How does a nanobody get a grip on a surface that is greasy in some places and charged in others? This site on a Geminicoccus monooxygenase mixes leucine, methionine and phenylalanine with acidic and basic side chains, spread over helices and loops. A binder has to cover nonpolar surface without stranding polar groups away from water.

The target sequence: MNHMILVFDFPFDGPWGDEMAAASQGLAEDISTEQGLVWKIWTENRLTKRIGGVHLFNDRDAALRFRDKHLARLKSLGLKDIFAQVYEVNEPLSQITRAPI

The starting nanobody: DVQLVESGGGLVQPGGSLRLSCAASGDTRRVLLYGWYRQAPGKQRELVATINFGGLKNYADSVKGRFTISRDNAKNTVYLQMNSLRPEDTAVYYCNALAVHAGSPDKDYWGQGTLVTVSS

Predicted starting complex, target first:
Amino acid sequence: MNHMILVFDFPFDGPWGDEMAAASQGLAEDISTEQGLVWKIWTENRLTKRIGGVHLFNDRDAALRFRDKHLARLKSLGLKDIFAQVYEVNEPLSQITRAPI
Amino acid sequence: DVQLVESGGGLVQPGGSLRLSCAASGDTRRVLLYGWYRQAPGKQRELVATINFGGLKNYADSVKGRFTISRDNAKNTVYLQMNSLRPEDTAVYYCNALAVHAGSPDKDYWGQGTLVTVSS
């Protein structure tokens, strides 16, 4: 298994919580069909005004394709200063801490 | 699919105002960005204003301070308030929606356009 973690993180002025969930439901449904995606955790930090997500992929090429697609999408939406990085998973250490991989 | 129907165009004198409406229907939950574009005769279509799913607005330099984009989520309608109109604003105005599309790149949807003429 070529497990990869993709992290997005960027400045965001809202909405948050349930309002954000309602605004993003269609995007979440689309992302749920992404080939190679195992799961995504959607993240928010209202105090620092940042939003993002942590994605587990079971395929390196799938992670890279989605990173490029989603980064282009976010830029077209007017979002800026986007952190988007793909990481390999250290499997032995992650198992010790019970990662859902 | 998303369907877009513009309205509100017409003839107006310089310095006047118009409000354009874009009624959206269909799979509007999949729309991430609404936009207004315009095309004058013999010119390329150009961006006027956008509003994203989070409410972030952007404007072309040529319309900043005169035009305002807004959205009414309850009515699935996007507006363009155009103030201090100039002859140079004469164009067909198009509503655009960028929506997610499973298994393929995000897709643009376009309305049929509404004509705005600014003339004495």

Every structure and outcome here is computed, with nothing measured at the bench. Numbering runs sequentially along each chain, without an antibody scheme.

At the start, the binder's Leu32 and Leu33 (CDR1) and Asn52 and Phe53 (CDR2) gather around target Leu77, while binder Val100 (CDR3) lies against target Leu27 and Asp30. Binder Arg29 and Asp106 form salt bridges with target Glu29 and Arg73, respectively. Each variant is built on and compared with the baseline, meaning the best design so far.

Introducing L33V, F53I and A102G into the binder sharply decreases its predicted affinity. In the baseline, Leu33 rests on target Leu77, Phe53 covers target Met20, Ala23 and Leu77, and the backbone of Ala102 in CDR3 hydrogen-bonds to target Asp30. The variant cannot be placed reliably. Shrinking all three side chains may remove too much packing, but their effects cannot be separated.

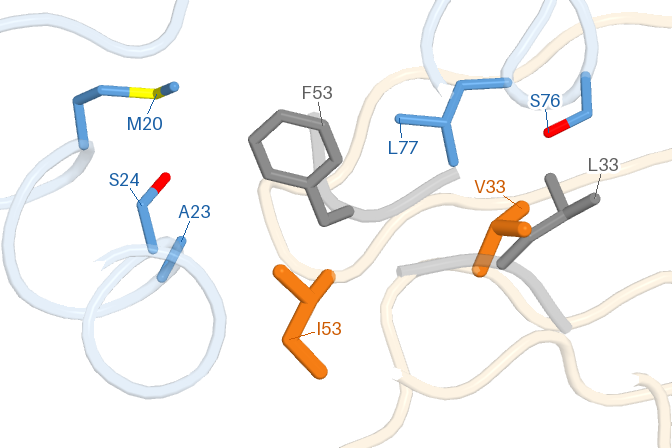
F53I and L33V near target Met20, Ala23 and Leu77, with old side chains in gray, new ones in orange and target residues in blue. Here and below, any dashes link polar atoms that lie close in one sampled model; the discussion ignores those that don't recur across predictions.

Judged against the baseline, R29H with F53V and S104E confers diminished binding in the prediction. His29 only grazes target Glu29, where arginine makes a salt bridge, and Val53 trades the ring's packing for a faint touch on target Ala23. In CDR3, Glu104 lacks serine's backbone hydrogen bond to target Lys69. Any of these losses could contribute.

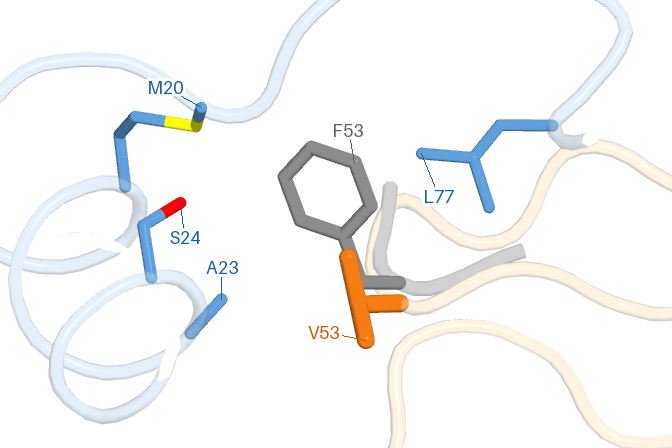
F53V beside target Met20, Ala23, Ser24 and Leu77.

The A102P mutant is expected to bind more avidly than the baseline. Proline gives up alanine's backbone hydrogen bond to target Asp30 and instead sits against target Asp30 and Thr33. The bond from binder Ser104 to target Lys69 also goes. The new packing, perhaps helped by a stiffer CDR3, seems to outweigh these losses, and A102P is carried forward.

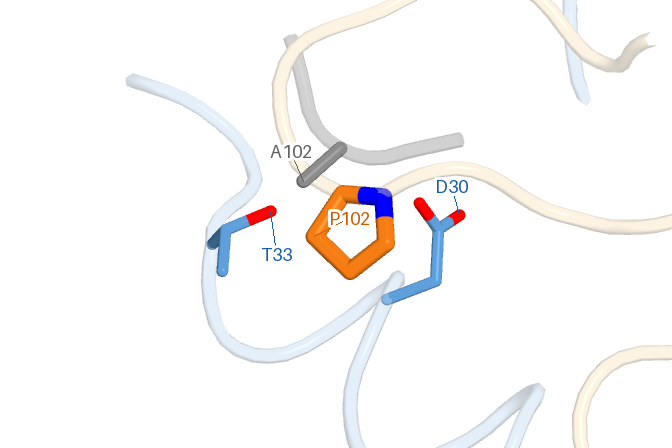
A102P beside target Asp30 and Thr33.

Introducing L98K leaves predicted affinity about unchanged. Leu98 in CDR3 only brushes target Ser76 and Leu77, and lysine finds no lasting partner, so there appears to be little lost or gained. The baseline keeps leucine.

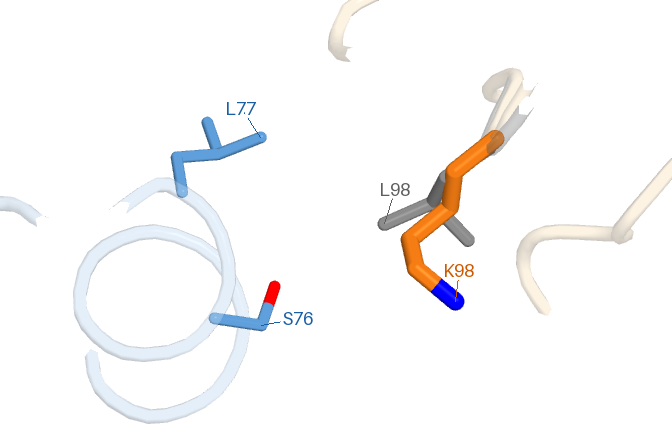
L98K near target Ser76 and Leu77.

Against the baseline, N52I, L56N and S104R together confer improved computed binding. Ile52 exchanges a hydrogen bond to the backbone of target Leu77 for nonpolar contact with target Leu77 and Leu79. Position 56 in CDR2 makes the opposite trade, from resting on target Gly78 to hydrogen-bonding with the backbone of target Gly14. Arg104 merely skims target Lys69, where serine has no steady contact.

Elsewhere, binder Phe53 gains target Phe12 and Pro15, and binder Val100 gains target Arg73. Binder Pro102 loses its packing on target Asp30, but binder Asp106 is no longer close to that like charge. CDR2 plausibly fits the target's loops better now, though no single substitution can take the credit. All three are kept.

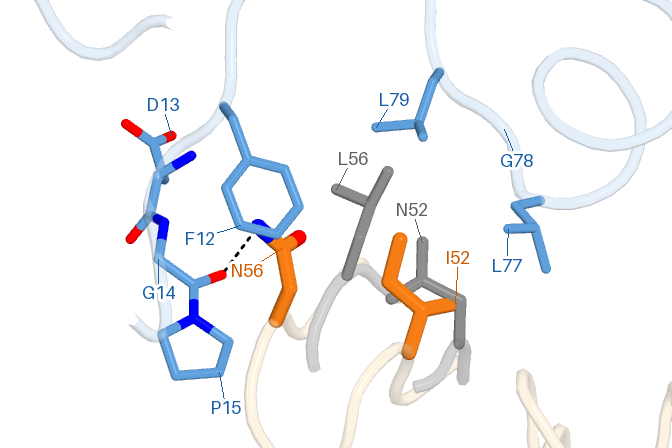
L56N and N52I with target Gly14, Leu77, Gly78 and Leu79.

The variant with R29K, L32I and H101Q is predicted to bind less avidly than the baseline. Lys29 replaces the salt bridge to target Glu29 with a hydrogen bond between its backbone and that of target Gly26. Ile32 holds target Arg73 and Leu77 but loses Leu27, while CDR3 position 101 hardly reaches target Asp30 either way. Binder Phe53 and Val100 also lose target Pro15 and Arg73, respectively. The CDR1 substitutions look the likelier causes.

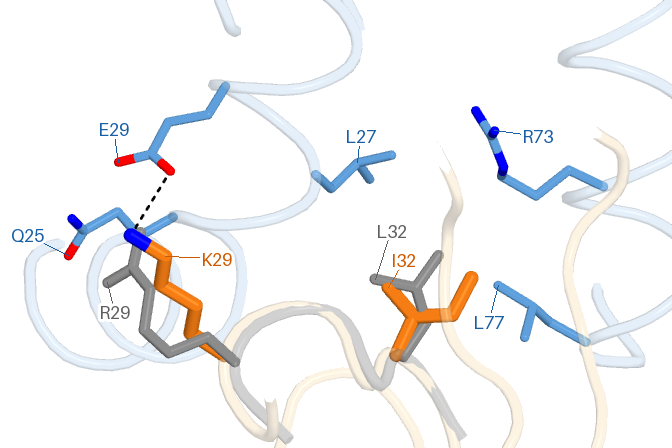
L32I and R29K among target Leu27, Glu29, Arg73 and Leu77.

Introducing F53L alone greatly decreases modelled affinity. Phenylalanine spans target Phe12, Pro15, Met20, Leu27 and Leu77, whereas leucine retains only Phe12 and Met20. Binder Asn56 loses its bond to target Gly14, and binder Val100 leaves target Arg73. Being hydrophobic is apparently not enough here: the broad, flat ring seems necessary to bridge the target's loop and helices.

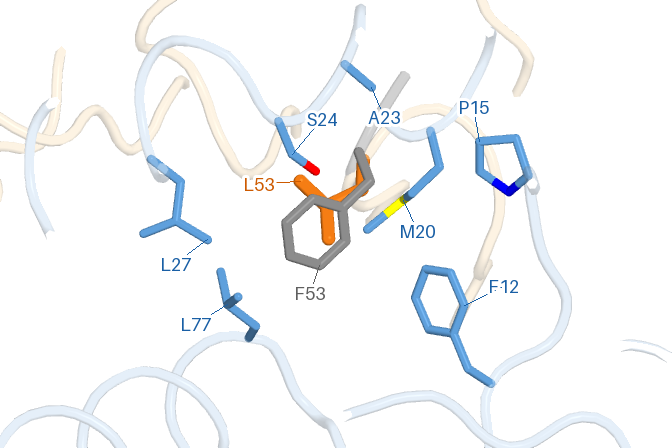
F53L among target Phe12, Pro15, Met20, Leu27 and Leu77.

Relative to the baseline, G54R, N56L and V100L confer greatly diminished predicted binding. Gly54 in CDR2 lightly touches target Ala23, where an arginine may not fit. N56L removes the amide from the residue bonded to target Gly14, and V100L enlarges a side chain already seated on target Leu27, Asp30 and Arg73. No dependable pose emerges, so these explanations remain guesses.

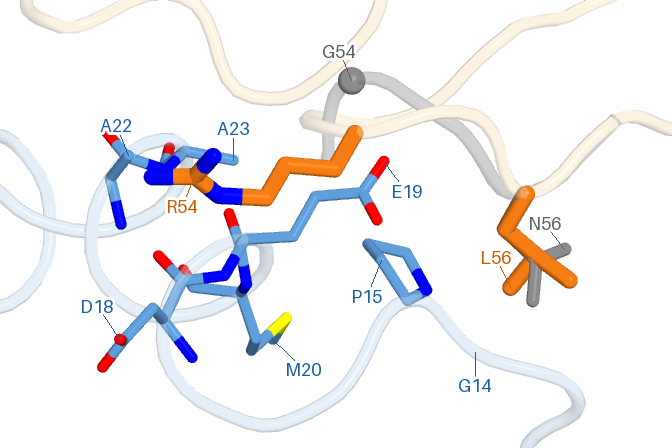
N56L and G54R, laid onto the earlier design's pose, near target Gly14, Glu19 and Ala23.

The G55K and L98K double mutant is expected to bind more avidly than the baseline. Gly55 in CDR2 scarcely meets target Pro15, but lysine lies along target Pro15 and Glu19 and forms a salt bridge with the latter, using both its hydrocarbon stem and its charged tip. Position 98 moves from target Leu77 to Ser76, and binder Pro102 regains target Asp30. Since L98K alone is neutral in an earlier background, Lys55 is the likelier contributor. Both join the baseline.

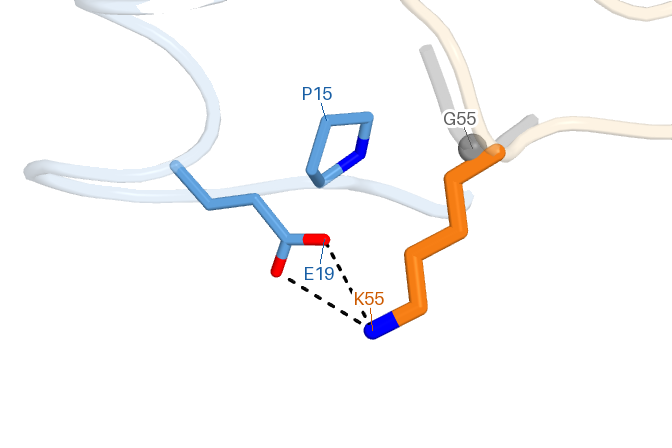
G55K beside target Pro15 and Glu19.

Introducing I52K and F53I severely decreases predicted affinity. Lysine puts a charge where Ile52 meets target Leu77 and Leu79, and isoleucine removes the ring that reaches from target Phe12 to Leu77. Either could disrupt the nonpolar core, but the variant has no trustworthy placement to inspect.

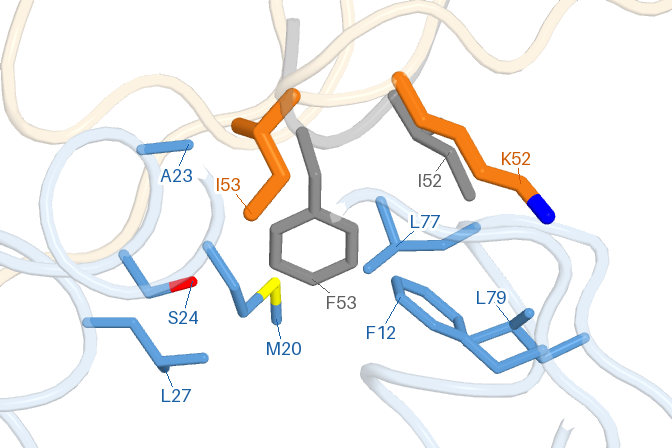
F53I and I52K near target Phe12, Met20, Leu77 and Leu79.

Judged against the baseline, I52L with K55G confers much weaker computed binding. Leu52 keeps target Leu77 but misses Leu79, and Gly55 forfeits lysine's contacts with target Pro15 and Glu19. Binder Phe53 slides off target Phe12, Pro15 and Leu77 onto Ala23 and Ser24, suggesting that its neighbours help to position it.

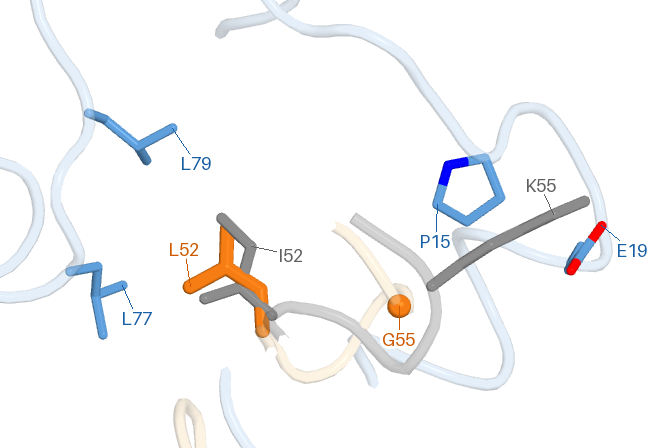
I52L and K55G with target Pro15, Glu19, Leu77 and Leu79.

The G103N mutant is predicted to bind much as the baseline does. Glycine and asparagine at this CDR3 position both just skirt target Asp30 and Thr33. Binder Pro102 loses its contact with target Asp30 at no evident cost, and the substitution is not adopted.

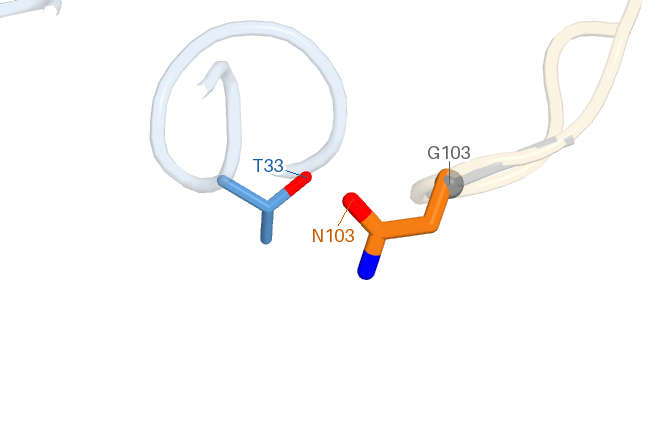
G103N near target Thr33.

Introducing K98G decreases the binder's modelled affinity. Lysine leans on target Ser76, glycine makes no stable contact, and binder Leu32 comes away from target Arg73. Given that leucine and lysine perform alike earlier, side-chain bulk may matter more here than charge.

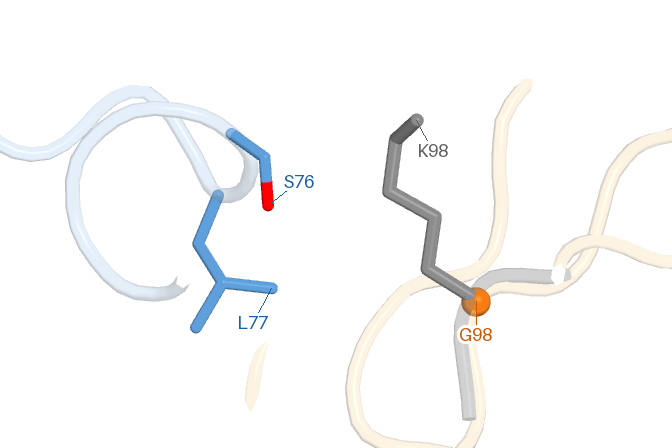
K98G beside target Ser76 and Leu77.

Compared with the baseline, K55G alone confers greatly diminished binding in the prediction. The salt bridge to target Glu19 and the packing on target Pro15 vanish, leaving a glancing touch on target Gly14. Binder Phe53 also loses target Phe12 and Pro15, and binder Asn56 loses its hydrogen bond. This isolates the value of Lys55, which appears to hold CDR2 against the target's loop.

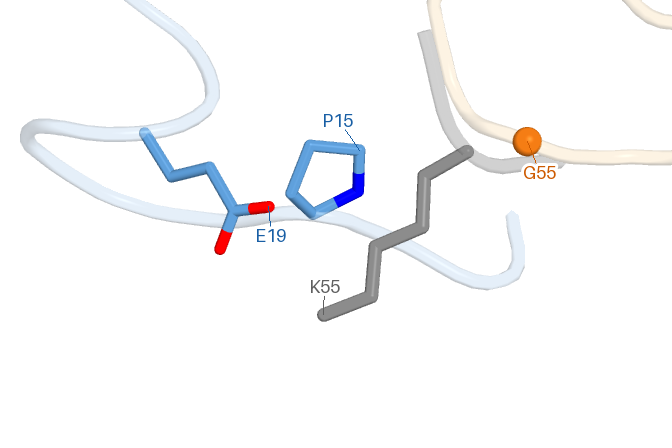
K55G beside target Pro15 and Glu19.

The R30K and G103Y mutant is expected to bind about as well as the baseline. Arg30 in CDR1 hydrogen-bonds to the backbone of target Gly26 and pairs with target Glu29, and lysine sustains neither interaction. Tyr103, meanwhile, settles on target Thr33. The gain may offset the loss, or both may be minor. Neither substitution is kept.

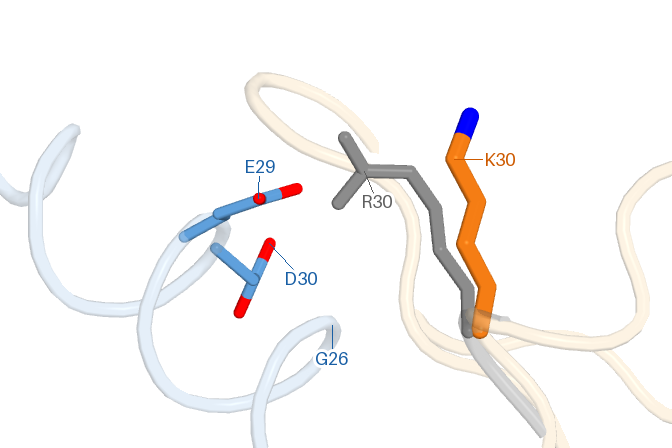
R30K near target Gly26, Glu29 and Asp30.

Introducing R30S and L32R sharply decreases computed affinity. Serine is probably too short to replace arginine at target Gly26 and Glu29, and L32R brings a charge to the spot where leucine nestles among target Leu27, Arg73 and Leu77. The variant's position is too uncertain to assign new contacts.

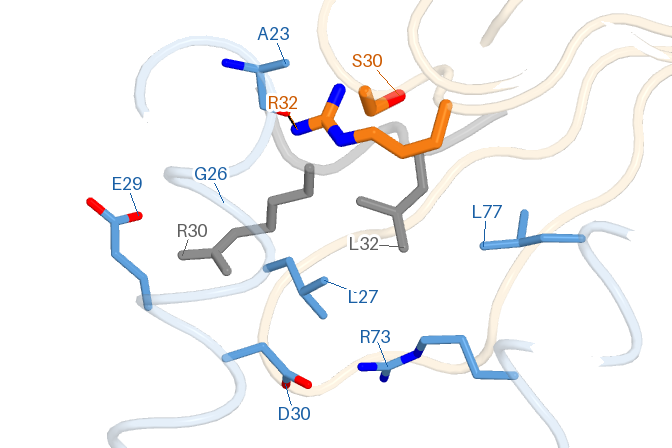
L32R and R30S with target Gly26, Leu27, Glu29, Arg73 and Leu77.

Against the baseline, F53Y confers far poorer predicted binding. Tyrosine keeps all of phenylalanine's partners and adds target Ala23, while binder Leu32 loses target Arg73. These contacts do not explain so large a drop. One possibility is the cost of burying a hydroxyl in a nonpolar pocket.

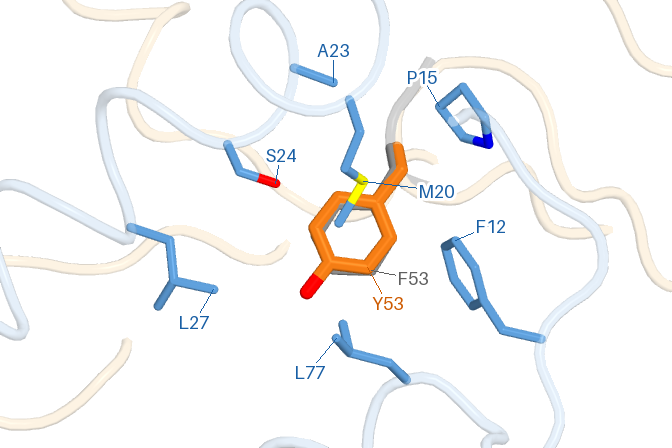
F53Y among target Phe12, Pro15, Met20, Ala23, Leu27 and Leu77.

The variant carrying F53H, N56P and V100L is predicted to bind far less avidly than the baseline. The binder shifts, with the more polar His53 leaving the pocket for target Glu19 and Ala23. Pro56 loses the bond to target Gly14, and Leu100 swaps target Arg73 for Gly26. Binder Arg30 loses its polar contacts and binder Lys55 its packing on target Glu19. New contacts from binder Lys55 to target Gly14 and binder Lys98 to target Leu77 evidently fail to compensate.

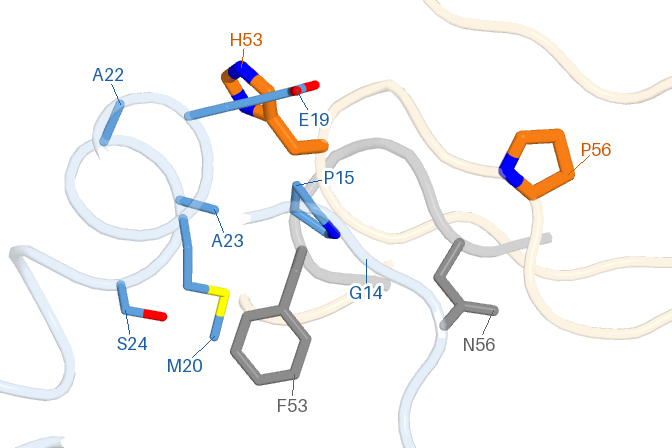
F53H and N56P near target Gly14, Pro15, Glu19 and Ala23.

Introducing L32R by itself greatly decreases predicted affinity. Leucine's fit against target Leu27, Arg73 and Leu77 gives way to a complex with no reliable arrangement. A likely reason is that arginine places a positive charge among leucines and beside another arginine. The substitution is damaging even with binder Arg30 intact.

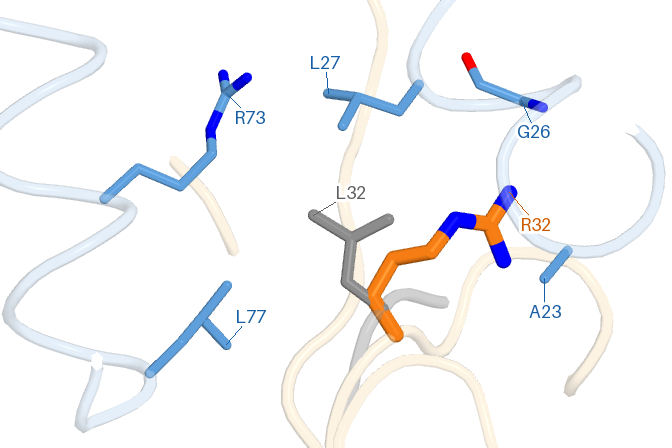
L32R near target Leu27, Arg73 and Leu77.

The best design overall carries N52I, G55K, L56N, L98K, A102P and S104R. It is predicted to bind far better than the starting nanobody, and its interface is modelled with confidence.

Its sequence: DVQLVESGGGLVQPGGSLRLSCAASGDTRRVLLYGWYRQAPGKQRELVATIIFGKNKNYADSVKGRFTISRDNAKNTVYLQMNSLRPEDTAVYYCNAKAVHPGRPDKDYWGQGTLVTVSS

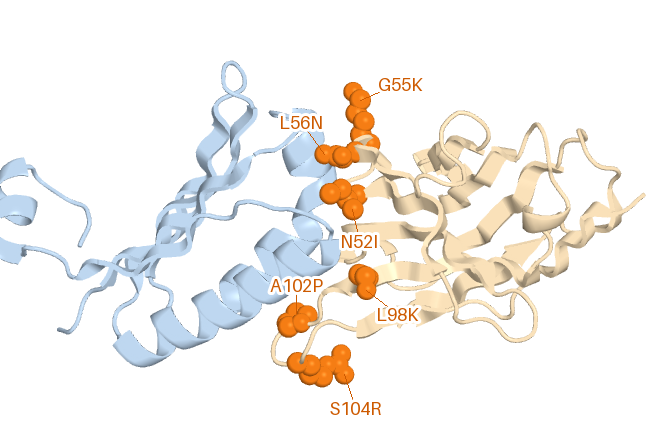
The whole final complex, with the target in pale blue, the binder in pale orange and side chains that differ from the start as orange spheres.

For this target, the predictions favor a nonpolar core built on binder Phe53 and Leu32. Phenylalanine suits the pocket lined by target Phe12, Pro15, Met20, Leu27 and Leu77, and leucine suits the patch beside target Arg73. Binder Leu33, Ile52 and Val100 complete that core, although they are only ever changed alongside other positions.

Around it, the predictions favor binder Lys55 reaching target Glu19, proline at 102 against target Asp30 and Thr33, and a substantial side chain at 98. Binder Asn56 offers a hydrogen bond to the target's loop backbone, while binder Arg29, Arg30 and Asp106 pair with opposite charges, though their individual worth is less certain. Binder position 103 appears tolerant. The things to avoid are an aliphatic or more polar replacement for Phe53, even tyrosine, a positive charge at 32, and glycine at 55 or 98.